# Designing a minibinder for SsgA

The target is sporulation and cell division protein SsgA.

Target sequence: MCPTLEQPTRARLVTPDYQEVQIRATLRYTPADPFAVHIDFPASASVDDTHVTWTFARALLEEGLTTPAGIGDVHLWPCGPFHTVVELRSPHGMAMIRFDTPSLRRFLRRSYAVVEPGGENLEPFLDAGLTSLLGGV

Starting binder sequence: PTFEIIKEWLEKKGIKEKRYEDGKILFEDEDGAKFALELDEEKNEVYLEIETPEGEKHYYQFKE

Predicted structure:
Amino acid sequence: MCPTLEQPTRARLVTPDYQEVQIRATLRYTPADPFAVHIDFPASASVDDTHVTWTFARALLEEGLTTPAGIGDVHLWPCGPFHTVVELRSPHGMAMIRFDTPSLRRFLRRSYAVVEPGGENLEPFLDAGLTSLLGGV
Amino acid sequence: PTFEIIKEWLEKKGIKEKRYEDGKILFEDEDGAKFALELDEEKNEVYLEIETPEGEKHYYQFKE
Repeated sequence: MCPTLEQPTRARLVTPDYQEVQIRATLRYTPADPFAVHIDFPASASVDDTHVTWTFARALLEEGLTTPAGIGDVHLWPCGPFHTVVELRSPHGMAMIRFDTPSLRRFLRRSYAVVEPGGENLEPFLDAGLTSLLGGV
Repeated sequence: PTFEIIKEWLEKKGIKEKRYEDGKILFEDEDGAKFALELDEEKNEVYLEIETPEGEKHYYQFKE
């Protein structure tokens, strides 16, 4: 049984109309998917009123705390000295979520205790992790 | 090299290359899962985007 790091984290969803809604996201990391982090958003934070999870590279999260960075539909950048914006694009629209940078940095440090940076193994990810994601392909 | 390892893994699993576009190799399996594999030669990084048949997208980054 693989331990999963979970960190409930308060954040602010920023709408295109400059309104802000406080939400409670959950940050997750597991050695079964060591290259990625997962962010769970509550149903109240989505247009469809559904629970949503975004999965993207842990290295991207680390980079985005200090400099703008992005892969595909996921972009991150620092916003002032204490906040980080996560921008998520989907066919249904774009969301911007503002996190406290110390909270993200704490999560990353805790994740490094589970699997150190550079200690992720590609072969187990391909053979077990990726196969599991795709339902046994 | 990470790019070739991932590319060979996809091919070994029978996941078919559909096209090459703008530096990305696009693959699709029989169930409708989609893969985009890209090598960024300037940063020496490999990007893998996976879209599950249900439409969930995952974004991975590796060093070459």

Every structure and binding outcome here is a computer prediction, not a measurement.

## The binder's last strand and its neighbors

Problem: What do the binder mutations Glu56Asn and Phe62Ile, both in strand 5, do to the starting sequence?

Solution: Predicted binding is much weaker, so the start remains the parent sequence. Binder Phe62 lies against target Phe35, Leu122 and Phe125, while the smaller isoleucine misses Leu122. Binder Tyr60 also loses target Phe35, and Asn56 finds no lasting partner. Poorer hydrophobic packing is the likely cost.

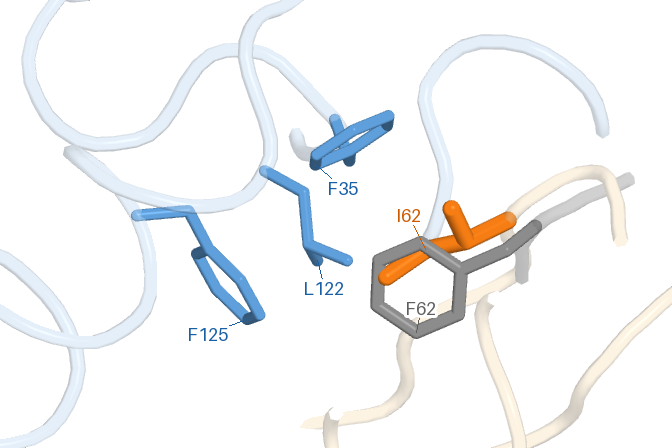
Phe62Ile, with the old side chain in gray, the new one in orange, and target Phe35, Leu122 and Phe125 in blue. In every panel, a dashed line is a polar contact in that particular model; the text goes by what most predictions agree on, which may be fewer bonds.

Problem: What about Ile50Thr in strand 4, together with Glu56Gln?

Solution: Predicted affinity increases, and this variant becomes the parent sequence. Glu56 only grazes target Thr53, whereas Gln56, whose amide can donate a hydrogen bond, bonds to its backbone. Thr50 keeps target Leu133 but gives up Leu130, which binder Leu48 picks up. The new bond may explain the gain, though other contacts shift too.

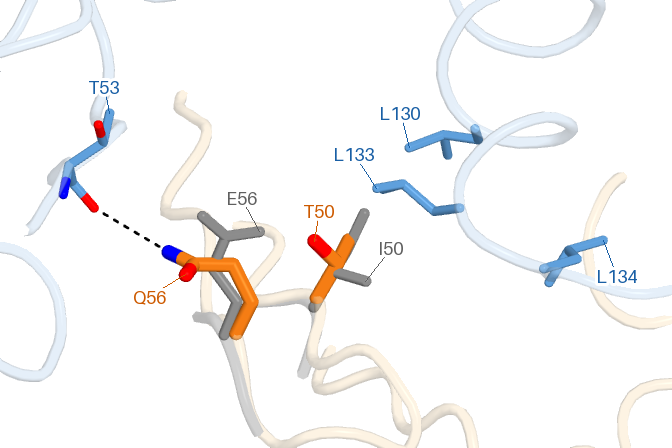
Ile50Thr and Glu56Gln with target Thr53, Leu130, Leu133 and Leu134.

Problem: How does a variant with Trp9Arg, Thr50Tyr, Tyr60Ala and Gln61Ile fare?

Solution: It is expected to be a far weaker binder, and cannot be reliably placed on the target. In the parent sequence, Trp9 on helix 1 covers target Leu126 and Leu130, while Tyr60 hydrogen bonds to target Asp33 and rests against Ala36 and Phe125. Losing both rings plausibly strips away much of that packing.

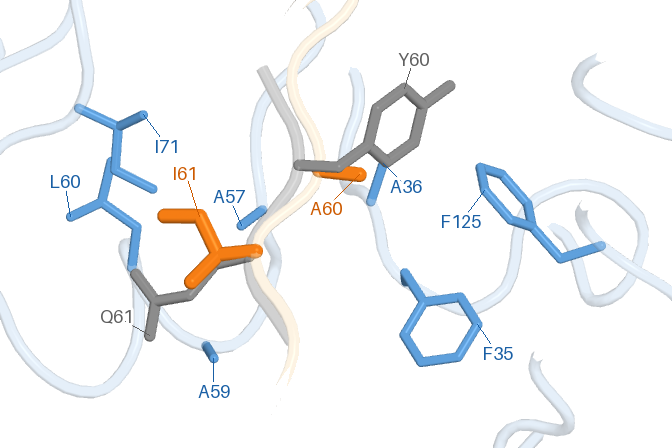
Gln61Ile and Tyr60Ala overlaid on the parent pose, near target Phe35, Ala36, Ile71 and Phe125.

Problem: What happens with Ile5Thr in helix 1 and Lys43Arg in a loop?

Solution: The pair is predicted to destabilize the complex severely, leaving its geometry uncertain. Binder Ile5 normally meets target Leu122, and Lys43 forms a salt bridge with target Glu63. Arginine preserves the charge, so the smaller, more polar threonine is the likelier culprit.

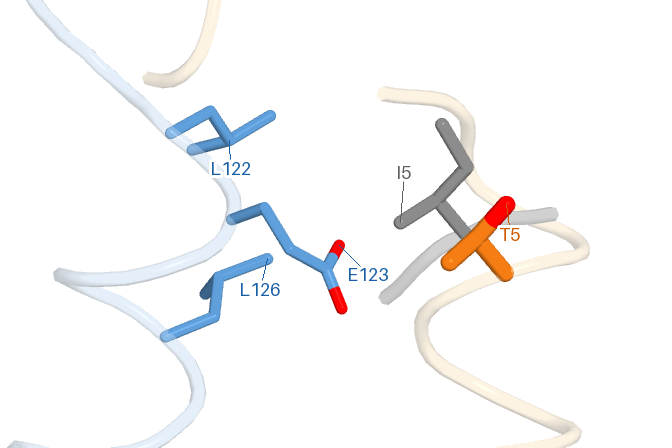
Ile5Thr beside target Leu122, Glu123 and Leu126.

Problem: Do Ile5Glu, Trp9Arg, His58Tyr and Tyr59Gln help or hurt?

Solution: They are expected to hurt badly, and no dependable binding mode emerges. Two hydrophobic contacts on helix 1 become charged. The binder also loses the Tyr59 ring, which nestles among target Trp54, Phe56 and Ile71 through Val74. The effect of His58Tyr cannot be separated from these changes.

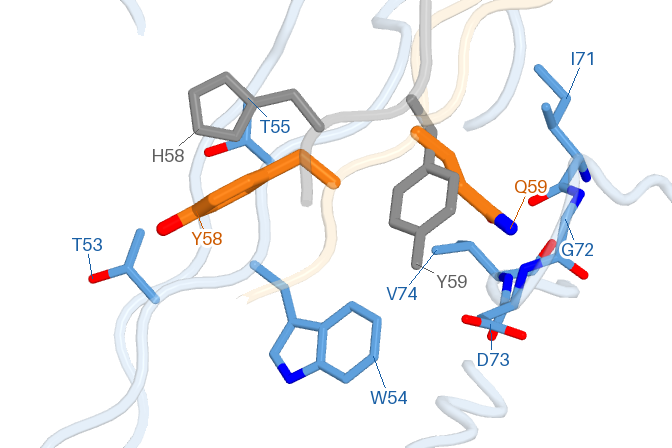
Tyr59Gln and His58Tyr overlaid on the parent pose, with target Thr53 to Thr55 and Ile71 to Val74.

Problem: What follows from binder mutations Phe35Trp, His58Thr, Tyr60Phe and Phe62Ile?

Solution: Predicted affinity decreases sharply, and the new contacts are too uncertain to read. Phe60 lacks the hydroxyl for bonding to target Asp33, and positions 58 and 62 lose their rings. The binder's own Phe35, which sits in strand 3 against target Leu134, grows bulkier. Any of these could contribute.

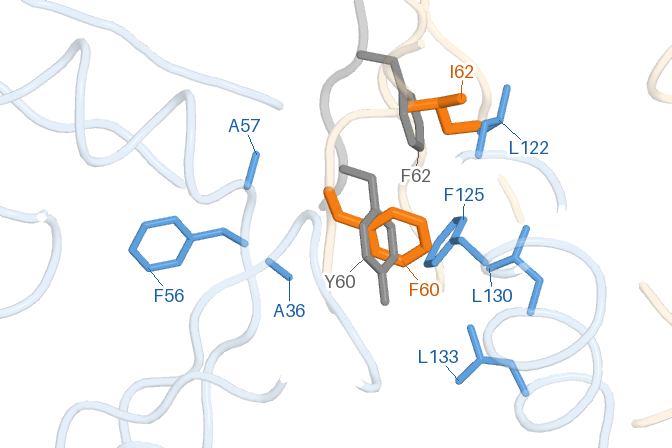
Tyr60Phe and Phe62Ile superimposed on the parent pose, near target Ala36, Leu122 and Phe125.

Problem: And if binder Phe35Trp is paired only with Phe62Leu?

Solution: Predicted binding is again far weaker, with no trustworthy placement. Both positions stay hydrophobic, which suggests that size and shape matter at one or both.

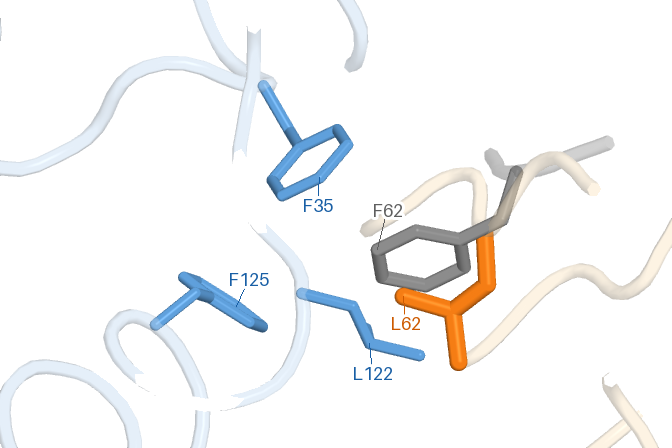
Phe62Leu superimposed on the parent pose, with target Phe35, Leu122 and Phe125.

## The target's helical face and strand edge

Problem: What is the effect of Thr2Ser, Asp29Ser, Thr50Ile and His58Tyr?

Solution: This variant is expected to be a stronger binder, and all four mutations enter the parent sequence. Tyr58 keeps histidine's contact with target Thr55 and also reaches Leu133. The restored Ile50 meets target Leu130 instead of Leu133, while the two serines make little or no contact. Better coverage of these leucines may be the benefit, but no mutation is tested alone.

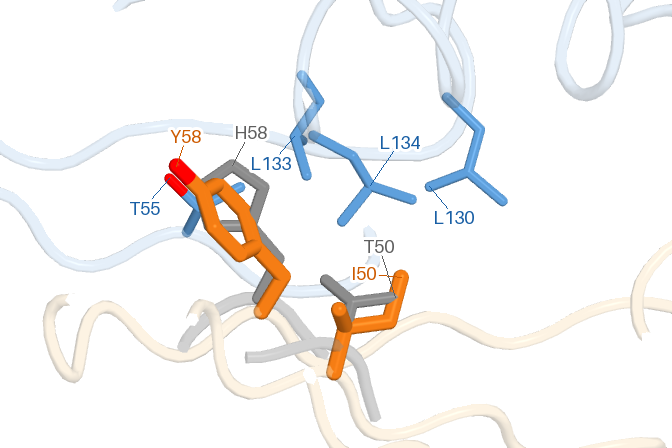
His58Tyr and Thr50Ile with target Thr55, Leu130, Leu133 and Leu134.

Problem: How do Trp9Arg, Gln56Asp, Tyr58Asn and Phe62Trp compare with this parent sequence?

Solution: Predicted affinity decreases greatly. Arg9 gains a salt bridge to target Asp127 and keeps Leu126, but neither it nor binder Ile50 now covers target Leu130. Asp56 drops the hydrogen bond to target Thr53, and binder Lys43 loses its salt bridge. Asn58 and Trp62 retain their predecessors' partners. The new charge pair apparently cannot repay the losses.

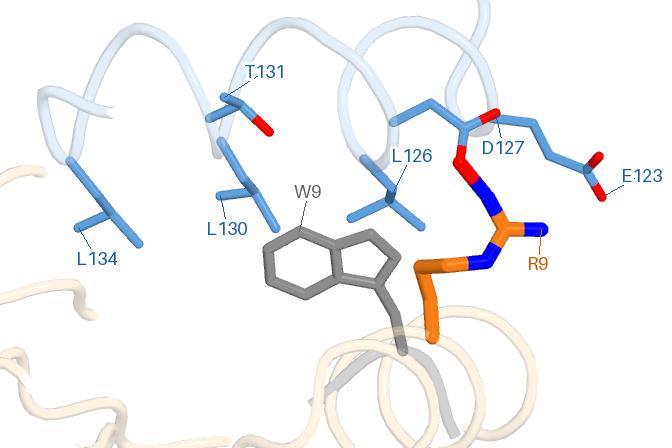
Trp9Arg among target residues including Leu126, Asp127 and Leu130.

Problem: What if Ile5Glu and Trp9Arg come with Glu28Tyr and Gln61Val?

Solution: A much weaker binder is expected, with no clear docking arrangement. Binder Glu28 has no regular partner to lose, and Gln61 touches target Ile71. The more suspicious changes are on helix 1, where charges replace the side chains covering target Leu122, Leu126 and Leu130.

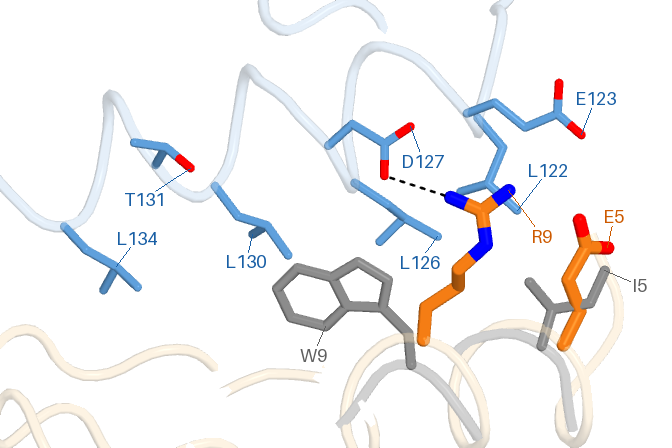
Trp9Arg and Ile5Glu facing target Leu122, Leu126, Asp127 and Leu130.

Problem: What do Lys13Tyr in helix 1 and Tyr59Leu in strand 5 do?

Solution: Predicted binding is weaker. Leu59 keeps the backbone hydrogen bonds to target Thr55 and Ala57 that pair the two proteins' strands, and still touches Phe56, Ile71 and Val74. However, it loses target Trp54, Gly72 and Asp73, including the hydrogen bond to Asp73. Position 13 hardly engages the target either way, so the missing ring and hydroxyl at 59 probably matter more.

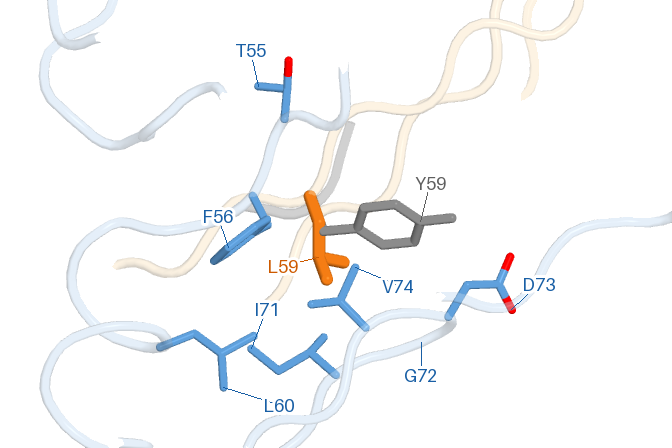
Tyr59Leu with target Thr55, Phe56 and Ile71 to Val74.

Problem: How does the complex respond to Ile5Phe, Ile6Leu, Trp9Tyr and Phe62Trp?

Solution: The set is predicted to destabilize it greatly, and the binder's position is unresolved. The original four residues together cover target Phe35, Leu122, Phe125, Leu126 and Leu130. The replacements are still largely hydrophobic, so this surface seems to need a particular fit.

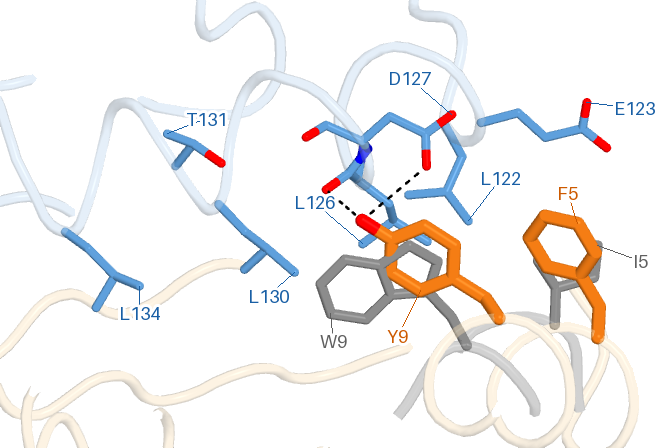
Trp9Tyr and Ile5Phe alongside target Leu122, Leu126 and Leu130.

## Around target Ile71

Problem: What comes of Glu42Lys in a loop and Glu49Ile in strand 4?

Solution: Predicted binding is stronger, and both mutations join the parent sequence. Glu49 only brushes target Ile71 and Gly72, whereas Ile49 settles against Ile71, giving that nonpolar side chain a matching partner. This is the most visible explanation. Position 42 makes no persistent contact before or after, though its charge reversal could act at a distance.

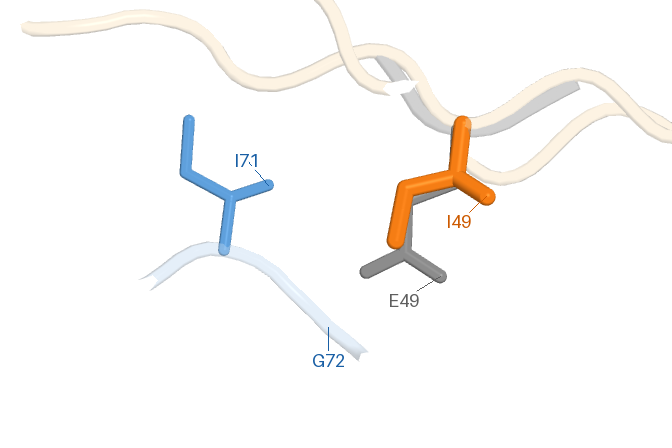
Glu49Ile next to target Ile71 and Gly72.

Problem: How about Ile49Tyr, Ile50Tyr, Tyr59Leu and Gln61Tyr?

Solution: These are expected to hurt a great deal, and no reliable complex is predicted. Binder positions 49, 59 and 61 all touch target Ile71, so new rings at 49 and 61 might crowd it. Tyr50 could likewise be too large beside target Leu130, and Leu59 lacks the hydroxyl for target Asp73.

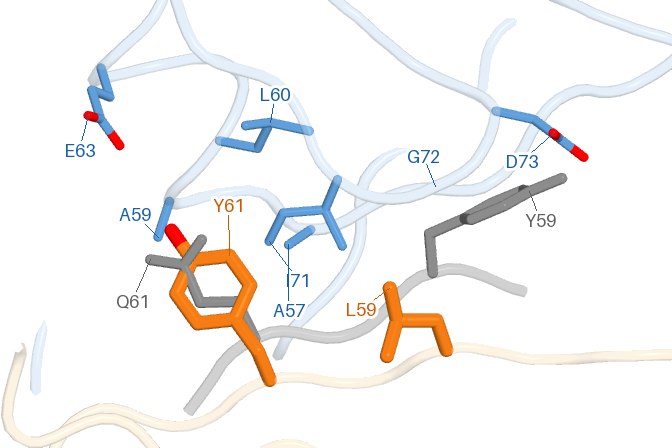
Tyr59Leu and Gln61Tyr near target Ala57, Leu60, Ile71 and Asp73.

## Around target Leu122

Problem: What happens when only helix 1 changes, through Ile5Val and Ile6Tyr?

Solution: Predicted affinity decreases steeply. The shorter Val5 no longer holds target Leu122, while Tyr6 keeps Leu122 but loses Leu126. Binder Trp9 also loses a hydrogen bond to target Asp127. A new contact between binder Pro1 and target Leu122 does not appear to compensate.

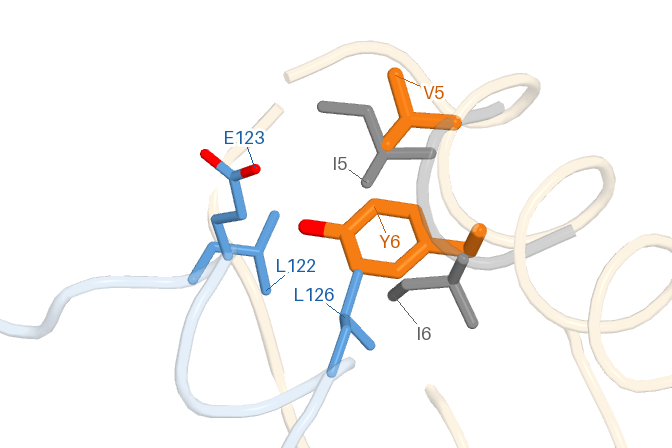
Ile6Tyr and Ile5Val with target Leu122, Glu123 and Leu126.

Problem: Where do Ile6Asn, Tyr58Leu, Tyr60Ile and Phe62Ile lead?

Solution: The variant is expected to be a far weaker binder, and its contacts cannot be assigned with confidence. Asn6 puts a polar amide where isoleucine meets target Leu122 and Leu126. Strand 5 also loses three aromatic rings and its hydroxyl for target Asp33, so the damage may be widespread.

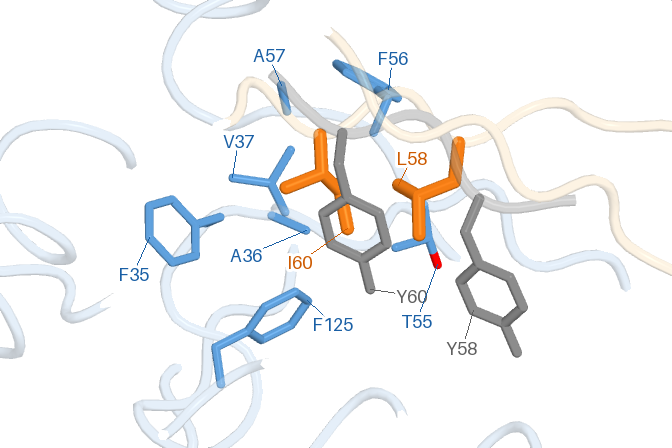
Tyr60Ile and Tyr58Leu overlaid on the parent pose, with target Phe35, Ala36, Thr55 and Phe125.

Problem: What results from Asp31Asn in a loop together with Phe62Tyr?

Solution: Predicted binding is much weaker. The binder shifts on the target, and Tyr62 keeps none of phenylalanine's contacts with target Phe35, Leu122 and Phe125. Position 31 has no stable contact in either form, so the likely cause is an added hydroxyl that suits this nonpolar site poorly.

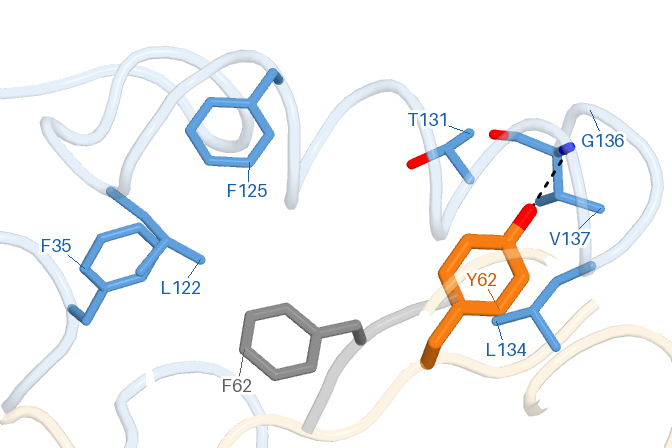
Phe62Tyr with target residues including Phe35, Leu122 and Phe125.

## The whole interface

The best design is the parent sequence carrying Thr2Ser, Asp29Ser, Glu42Lys, Glu49Ile, Glu56Gln and His58Tyr, with position 50 back at isoleucine. It is expected to be a far stronger binder than the start.

Final sequence: PSFEIIKEWLEKKGIKEKRYEDGKILFESEDGAKFALELDEKKNEVYLIIETPEGQKYYYQFKE

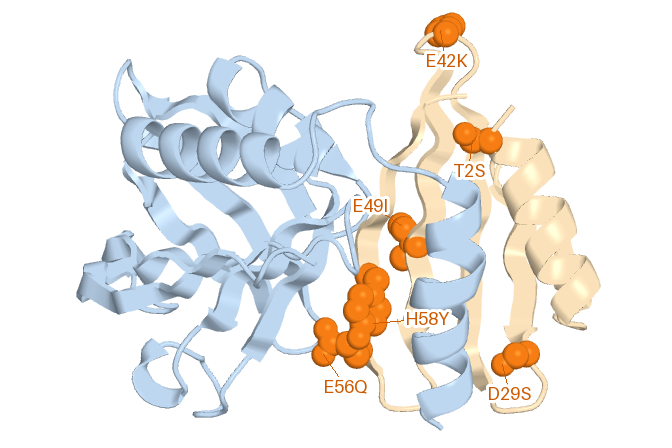
The final complex, with the target in pale blue, the binder in pale orange, and side chains that differ from the start as orange spheres.

The predictions favor a binder whose strand 5 pairs with the target backbone at Thr55 and Ala57 and carries a run of aromatic side chains. Binder Tyr58 spans target Thr55 and Leu133. Tyr59 and Tyr60 add hydrogen bonds to their ring packing, reaching target Asp73 and Asp33 respectively. Phe62 fits against target Phe35, Leu122 and Phe125. Earlier in the strand, Gln56 bonds to the backbone of target Thr53, which the shorter asparagine and aspartate do not.

They also favor closely fitted hydrophobic cover for the target's helical leucines, supplied by binder Ile5, Ile6, Trp9, Phe35 and Ile50, and a nonpolar Ile49 beside target Ile71.

Because the mutations come in groups, lessons about single positions remain inferences. With that caution, the predictions argue against charged or polar replacements on the contact face of helix 1, removing the rings of strand 5, and replacing Phe62, even with another aromatic residue.